# Designing a minibinder for the copper chaperone PCu(A)C

Target, PCu(A)C from Hyphomicrobiales: MKRLFTPVLMFTLSLAAGPAAFAHDYSAGDLQIDHPWSRATPMVAPVAGGYLKITNTGAESDTFLGGSSPIATAVEVHESTLQDGVARMRLLTAGVTIKPGETVELAPGATHLMFIKPTKVFKEGEKVEATLRFEKAGEIKVEFAVQGMGAKQPAENEDHQGHGATP

Starting binder, 88 residues: MSEEEKEIMESLKEFRELLYELKDDFSEEQLEKYDKRLENAKSPKEKLEIAREASEEYIEENGEAGKSKDFMEFFLMFIAYYFELLEQ

Predicted starting complex, target first:
């Protein structure tokens, strides 16, 4: 008997990538947290910035209270304002309220995070761990992608194929 | 001098040394002007004000073409944090 046909069950390879990381980098309850990023520092600095977007898809307000990091004394929410033409910075002790359907952006020169007394240089292409804290949604661990010192927005992660750049 | 003010003074000294490494982006006249004002300033707050003025002048004069623009923006964030800290 020279002919035994075994049907070969070809599984179509599921090459579908999951959702793009940029669409929902992180979720905490009804909050979506997108594109946590930071700027490189030229030295071990007294502070470093942190930036991201928070979207509330739920029916109730929540409040972003800041966070913590293993590489910093604190992670605080600050805002930059102009007072008589002079840039000022202040700690937002009450945090930032995100209303239902609202997107709040933390960005350079606006409301932002501050890593207080970080223990290392922020090097472009590295990641910095932090835990974000929300009044209702609780805590979520995220990674801040360190961009160039002059970056104004997050890099397009996962879009390196044409350039070969690292994050 | 408090420990915070001492930390500020140490950080400003280190930051000033970094500025001299970038001197090609500043005129020698600008460096000399601000350097003398920093040496004559007697408090951390006075030094922070002078450093802010120098950084803002650089950015205003050079804009996006400035080689040290990114460094000056980082420095302004550091200065603003230290002003907040001194006000506590």
């Amino acid at each position: 008997m020279k002919r035994l046909f075994t049907p070969v069950l070809m599984f179509t390879l599921s090459l579908a990538a999951g959702p793009a990381a940029f669409a929902h980098d992180y979720s905490a309850g009804d909050l979506q947290i997108d594109h946590p990023w930071s700027r490189a520092t030229p030295m071990v600095a007294p502070v470093a910035g942190g930036y991201l977007k928070i979207t509330n898809t739920g029916a109730e307000s929540d409040t972003f209270l800041g966070g913590s990091s293993p590489i910093a004394t604190a992670v605080e929410v600050h805002e930059s304002t102009l007072q008589d033409g002079v840039a000022r910075m202040r700690l937002l002790t009450a945090g930032v309220t995100i209303k239902p359907g609202e997107t709040v952006e933390l960005a350079p020169g606006a409301t932002h995070l501050m890593f207080i007394k970080p223990t290392k240089v922020f090097k472009e292409g590295e990641k910095v761990e932090a835990t974000l804290r929300f009044e209702k949604a609780g805590e979520i661990k995220v990674e801040f992608a360190v961009q160039g010192m002059g970056a104004k927005q997050p890099a397009e992660n996962e879009d390196h194929q044409g350039h070969g750049a690292t994050p | 001098m408090s420990e915070e003010e001492k930390e500020i003074m140490e950080s400003l000294k280190e930051f000033r040394e970094l500025l001299y490494e970038l001197k090609d982006d500043f005129s020698e006249e600008q460096l000399e002007k601000y350097d003398k004002r920093l040496e004559n300033a007697k408090s951390p707050k006075e030094k922070l004000e002078i450093a802010r003025e120098a950084s803002e002048e650089y950015i205003e004069e050079n804009g996006e073409a400035g080689k040290s623009k990114d460094f000056m923006e980082f420095f302004l964030m550091f200065i603003a944090y230290y002003f907040e800290l001194l006000e506590q």

The target site combines hydrophobic strand residues (Val47, Met89, Met114, Ile116) with a loop spanning Thr41 to Pro46 and charged residues such as Arg39, Arg88 and Lys152. The starting binder, our first working design, meets it mainly through helix 4. All structures and binding effects here are computed, not measured.

## Candidate 1

Would Phe15Tyr + Arg52Met + Phe74Ile be worth keeping?

Result: No, predicted binding declines sharply. The original binder residues touch the target's Met43, Val86 and Thr41/Pro42/Ala45, respectively. Isoleucine may cover that loop less well than a flat ring, but the candidate has no reliable modelled position to show this.

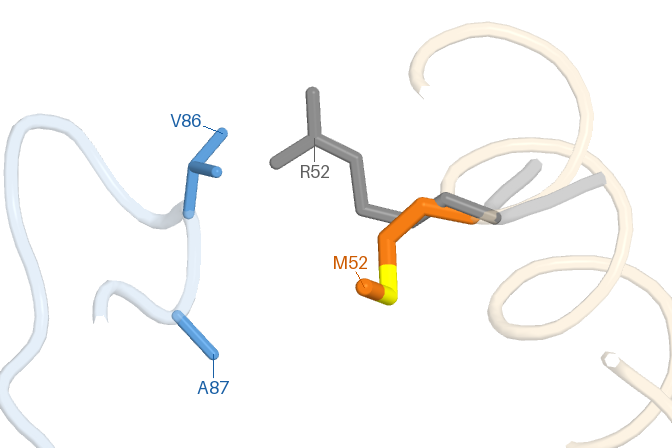
Arg52Met overlaid on the earlier pose near target Val86 and Ala87, with the old side chain gray, the new one orange and target residues blue. In every panel, a dashed line is a polar contact in that particular model; the description keeps to bonds found in a majority of the models.

## Candidate 2

Is the Arg52Glu + Phe74Leu + Phe78Val variant a stronger binder?

Result: No, it is predicted to be much weaker, with no convincing placement. Binder Phe74 and Phe78 normally rest on target Pro42 and Pro46. Aromatic rings pair well with proline, and shrinking both may leave that loop poorly covered.

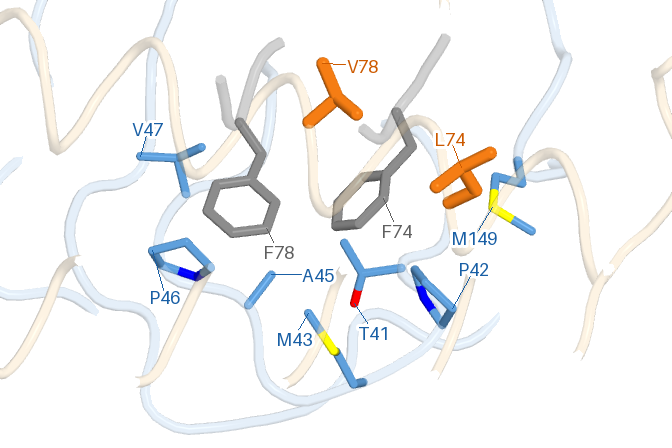
Phe74Leu + Phe78Val overlaid on the earlier pose near target Pro42 and Pro46.

## Candidate 3

Does Leu18Met + Glu73Ile + Glu84Val enhance binding?

Result: No, it greatly reduces predicted binding and leaves the docking uncertain. Binder Leu18 and Glu73 only graze the target, but Glu84 hydrogen-bonds to the backbone of target Leu91. Valine's side chain cannot make that bond, which may contribute.

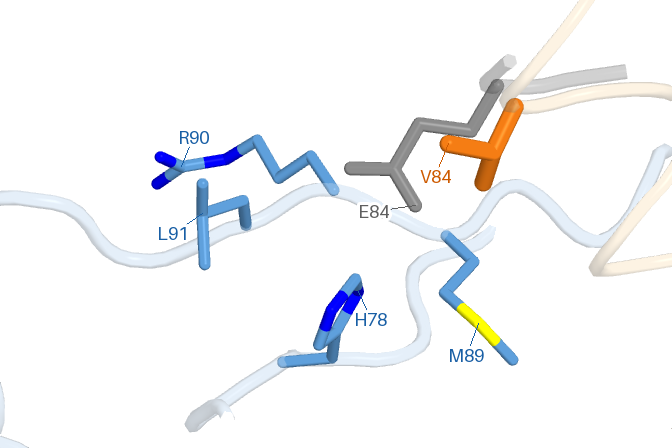
Glu84Val overlaid on the earlier pose near target Met89, Arg90 and Leu91.

## Candidate 4

Is Ser43Asp + Phe71Ala + Tyr81Leu expected to improve, impair or maintain binding?

Result: It likely impairs binding severely, and no dependable complex emerges. Binder Ser43 has no lasting target contact, whereas Phe71 meets target Pro42 and Tyr81 covers Val47, Met114 and Ile116. Removing both rings plausibly costs hydrophobic packing.

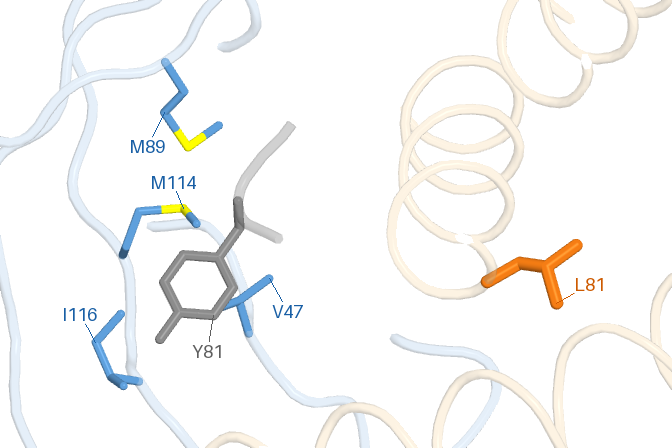
Tyr81Leu overlaid on the earlier pose near target Val47, Met114 and Ile116.

## Candidate 5

Would Phe15Ile + Asp70Leu + Tyr82Arg be worth adopting?

Result: No, predicted binding falls steeply, and the binder's placement is unclear. The replaced residues contact target Met43, Met149/Gly150 and Pro46, respectively. Charged arginine may suit that proline less than tyrosine does, though any of the substitutions could be responsible.

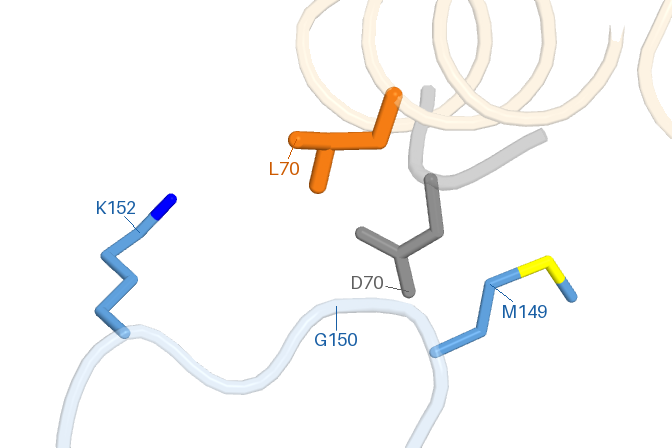
Asp70Leu overlaid on the earlier pose near target Met149, Gly150 and Lys152.

## Candidate 6

Is the Asp70Gly + Glu84Arg variant a stronger binder?

Result: No, it is predicted to be weaker. Binder Gly70 only brushes target Met149 and Gly150. Arg84 lies against target His78 and Met89 but gives up the Arg90 contact and Leu91 hydrogen bond, perhaps because Arg90 repels it. Binder Met77 gains contact with target Gly49, apparently without compensating.

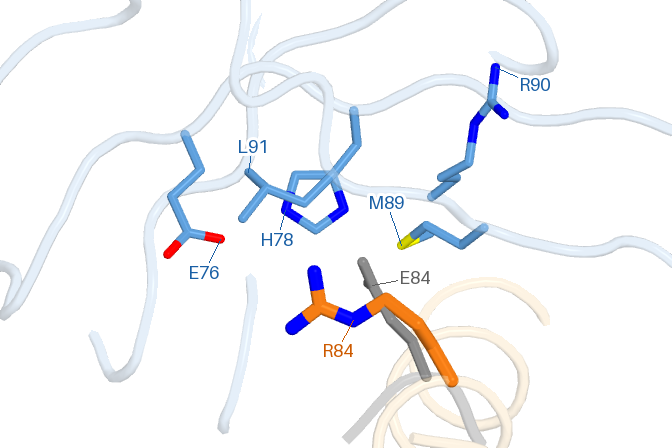
Glu84Arg beside target His78, Met89, Arg90 and Leu91.

## Candidate 7

Does Arg52Met + Phe74Met + Tyr81Arg enhance binding?

Result: No, computed binding is far weaker, with no trustworthy arrangement. The binder loses the rings that face target Pro42 and Val47, and Arg81 would bring a charge to a hydrophobic patch, probably a poor match.

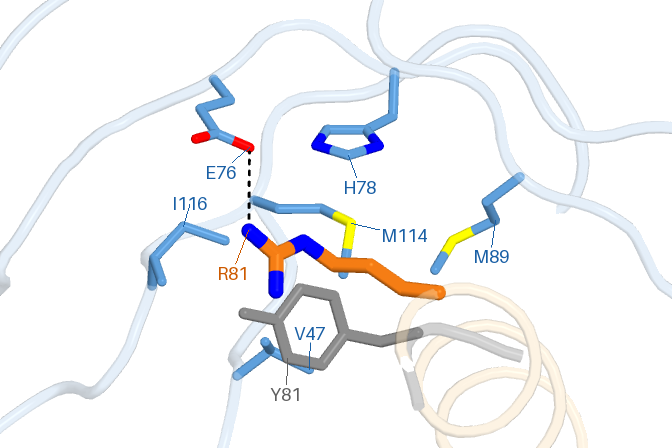
Tyr81Arg beside target Val47, Met114 and Ile116.

## Candidate 8

Is Tyr81Ile + Glu87Arg expected to improve, impair or maintain binding?

Result: Severe impairment is predicted, and the new contacts are unresolved. Isoleucine lacks tyrosine's reach across the hydrophobic patch. Binder Glu87 forms a salt bridge with target Arg88, so reversing its charge could turn attraction into repulsion.

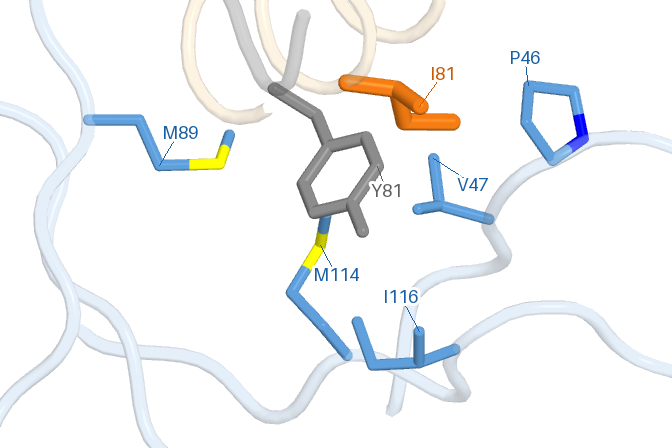
Tyr81Ile overlaid on the earlier pose near target Val47, Met114 and Ile116.

## Candidate 9

Would Ser11Val + Ile59Val be worth keeping?

Result: No, predicted binding declines. Neither original binder residue touches the target consistently. Val11 adds contact with target Pro46, while Val59 stays unengaged, so the contacts do not explain the decline.

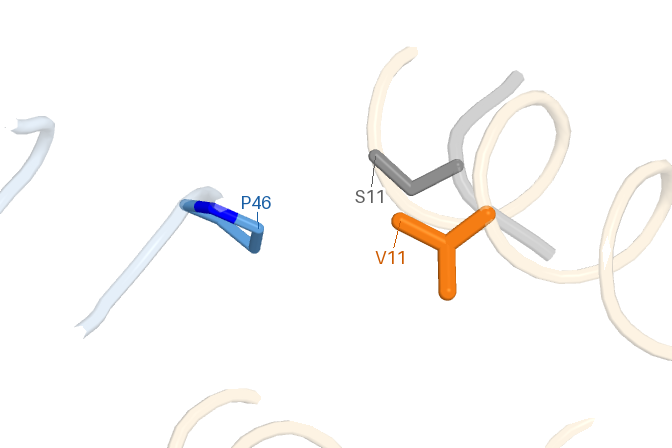
Ser11Val beside target Pro46.

## Candidate 10

Is the Asp70Gly + Phe78Ile + Ala80Ser variant a stronger binder?

Result: Yes, it is predicted to be stronger and becomes the working design. Binder Ile78 and Ser80 preserve contact with target Pro46 and Met89, while Gly70 retains little with Met149 and Gly150. These contacts offer no clear cause, and Asp70Gly also appears in the unfavorable candidate 6.

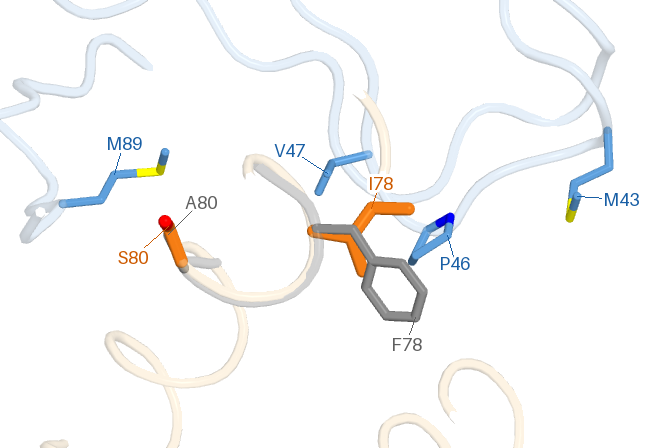
Phe78Ile + Ala80Ser beside target Pro46 and Met89.

## Candidate 11

Does Phe74Arg + Ser80Val + Glu87Asp enhance binding?

Result: No, it greatly reduces modelled binding, leaving no credible docking. Binder Phe74 nestles among target Thr41, Pro42, Met43, Ala45 and Met149, largely nonpolar surroundings that probably disfavor arginine. The shorter Asp87 may also struggle to reach target Arg88.

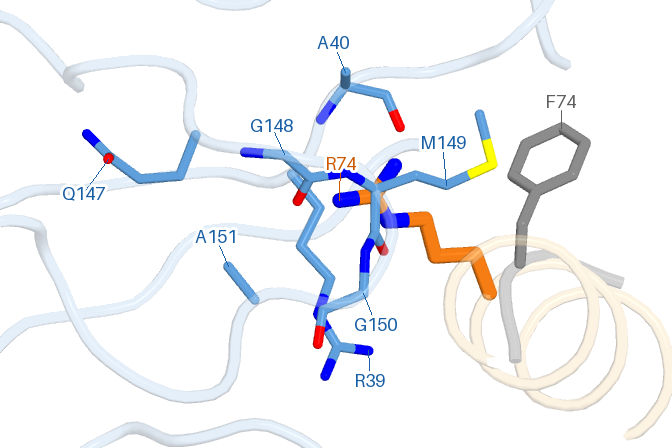
Phe74Arg overlaid on the earlier pose near target Arg39 and Met149.

## Candidate 12

Is Ser80Glu + Glu84Trp expected to improve, impair or maintain binding?

Result: Improvement is predicted, and both substitutions join the working design. Binder Glu80 keeps contact with target Met89, reaches Ala87 and hydrogen-bonds to the target's own Ser80. Trp84 trades hydrogen bonds to target His78 and Leu91 for packing across His78, Met89, Arg90 and Leu91, where its broad ring may repay the loss. Nearby, binder Ile78 gains target Val47, and Tyr81 exchanges His78 for Met89.

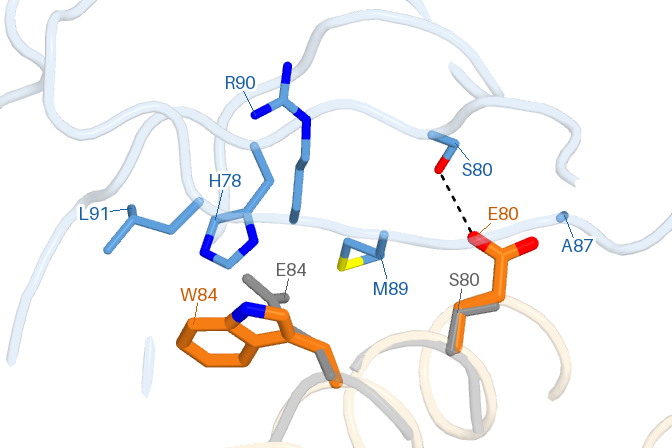
Ser80Glu + Glu84Trp beside target His78, Ser80, Met89 and Leu91.

## Candidate 13

Would Lys69Arg + Phe71Glu + Phe75Trp be worth adopting?

Result: Yes, predicted binding improves, and all three enter the working design. Binder Arg69 still sits near the like-charged target Lys152, Glu71 keeps Met149 but loses Pro42, and Trp75 newly skims Met43. Binder Phe74 loses target Met149. Glu71 might offset the local positive charge, but the contacts leave the gain unexplained.

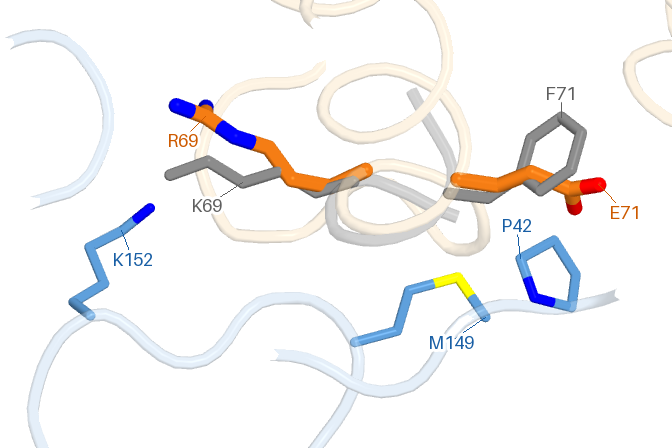
Lys69Arg + Phe71Glu beside target Pro42, Met149 and Lys152.

## Candidate 14

Is the Glu80Trp + Tyr81Ile variant a stronger binder?

Result: No, it is predicted to be far weaker and cannot be placed reliably. Bulky tryptophan probably forfeits the hydrogen bond to target Ser80, while isoleucine may cover less of Val47, Met89, Met114 and Ile116.

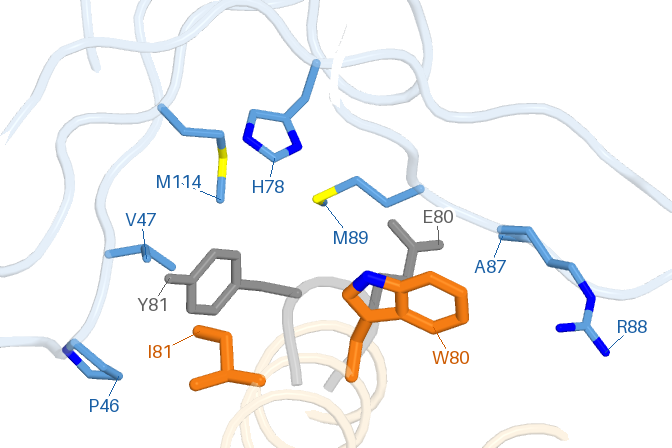
Glu80Trp + Tyr81Ile overlaid on the earlier pose near target Val47, Ala87 and Met89.

## Candidate 15

Does Glu71Met + Ile78Phe + Glu80Leu enhance binding?

Result: No, predicted binding drops sharply and the complex becomes uncertain. Leucine cannot supply the hydrogen bond to target Ser80. Phenylalanine, accommodated at binder position 78 initially, may now fit target Pro46 and Val47 less well, but the effects cannot be separated.

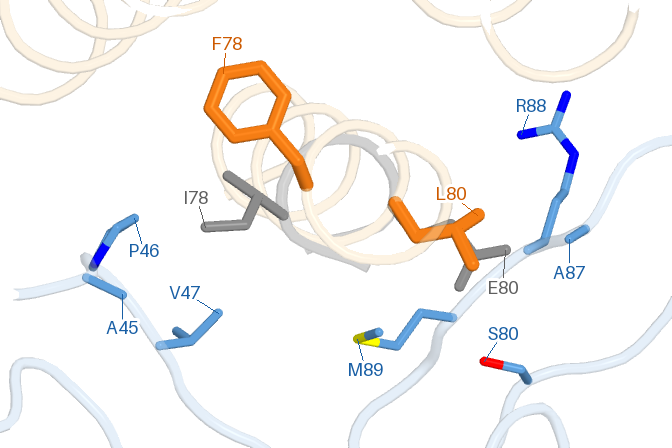
Ile78Phe + Glu80Leu overlaid on the earlier pose near target Pro46, Ser80 and Met89.

## Candidate 16

Is Arg52Met + Tyr81Ile + Tyr82Leu expected to improve, impair or maintain binding?

Result: A large impairment is predicted, with no well-defined fit. Binder Arg52 rests on target Val86, Tyr81 on the hydrophobic strands and Tyr82 on Pro46. Losing neighboring rings plausibly thins the middle of the interface.

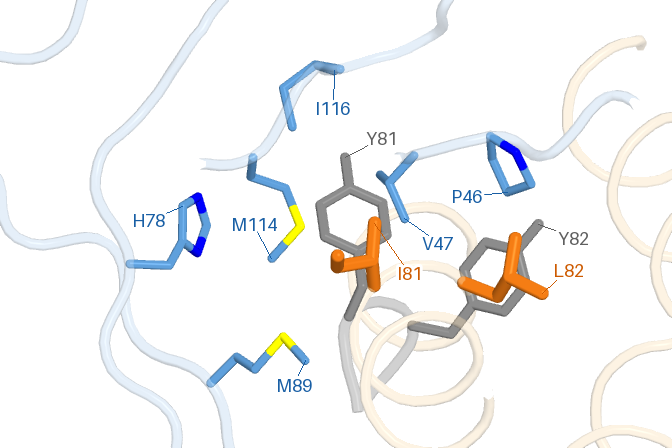
Tyr81Ile + Tyr82Leu beside target Pro46, Val47 and Met114.

## The final design

Candidate 13 is the best overall and is predicted to bind far better than the start. It carries Lys69Arg + Asp70Gly + Phe71Glu + Phe75Trp + Phe78Ile + Ala80Glu + Glu84Trp.

Final sequence: MSEEEKEIMESLKEFRELLYELKDDFSEEQLEKYDKRLENAKSPKEKLEIAREASEEYIEENGEAGKSRGEMEFWLMIIEYYFWLLEQ

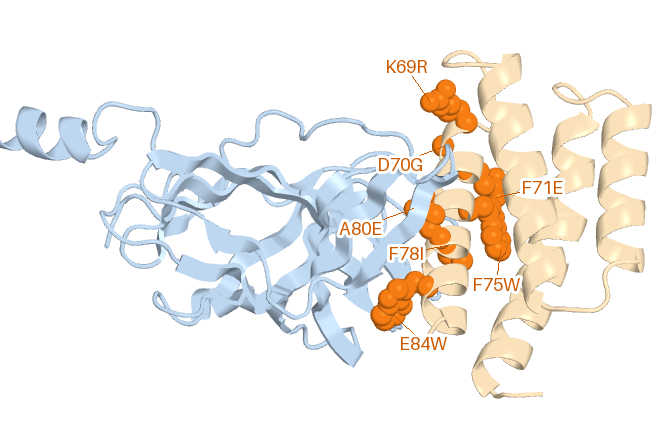
The final complex, with the target pale blue, the binder pale orange and side chains that differ from the start as orange spheres.

## What does this target want from a binder?

The predictions favor a largely hydrophobic face on binder helix 4. Aromatic Phe74 and Tyr82 meet the target's proline-bearing loop, Ile78 covers Pro46 and Val47, and Met77 and Tyr81 lie on the strands. Further along, they favor hydrogen-bonding Glu80 together with broad Trp84.

Acidic binder residues complement the target's basic ones: in the final model, Glu7 pairs with Lys117, Glu73 with Arg39 and Lys152, and Glu87 with Arg88.

The predictions discourage removing the rings at binder positions 74 and 81, putting valine, leucine or tryptophan at 80, and replacing Glu87 or Arg52. Every such candidate fares much worse, although each carries other substitutions, so no single position's role is isolated.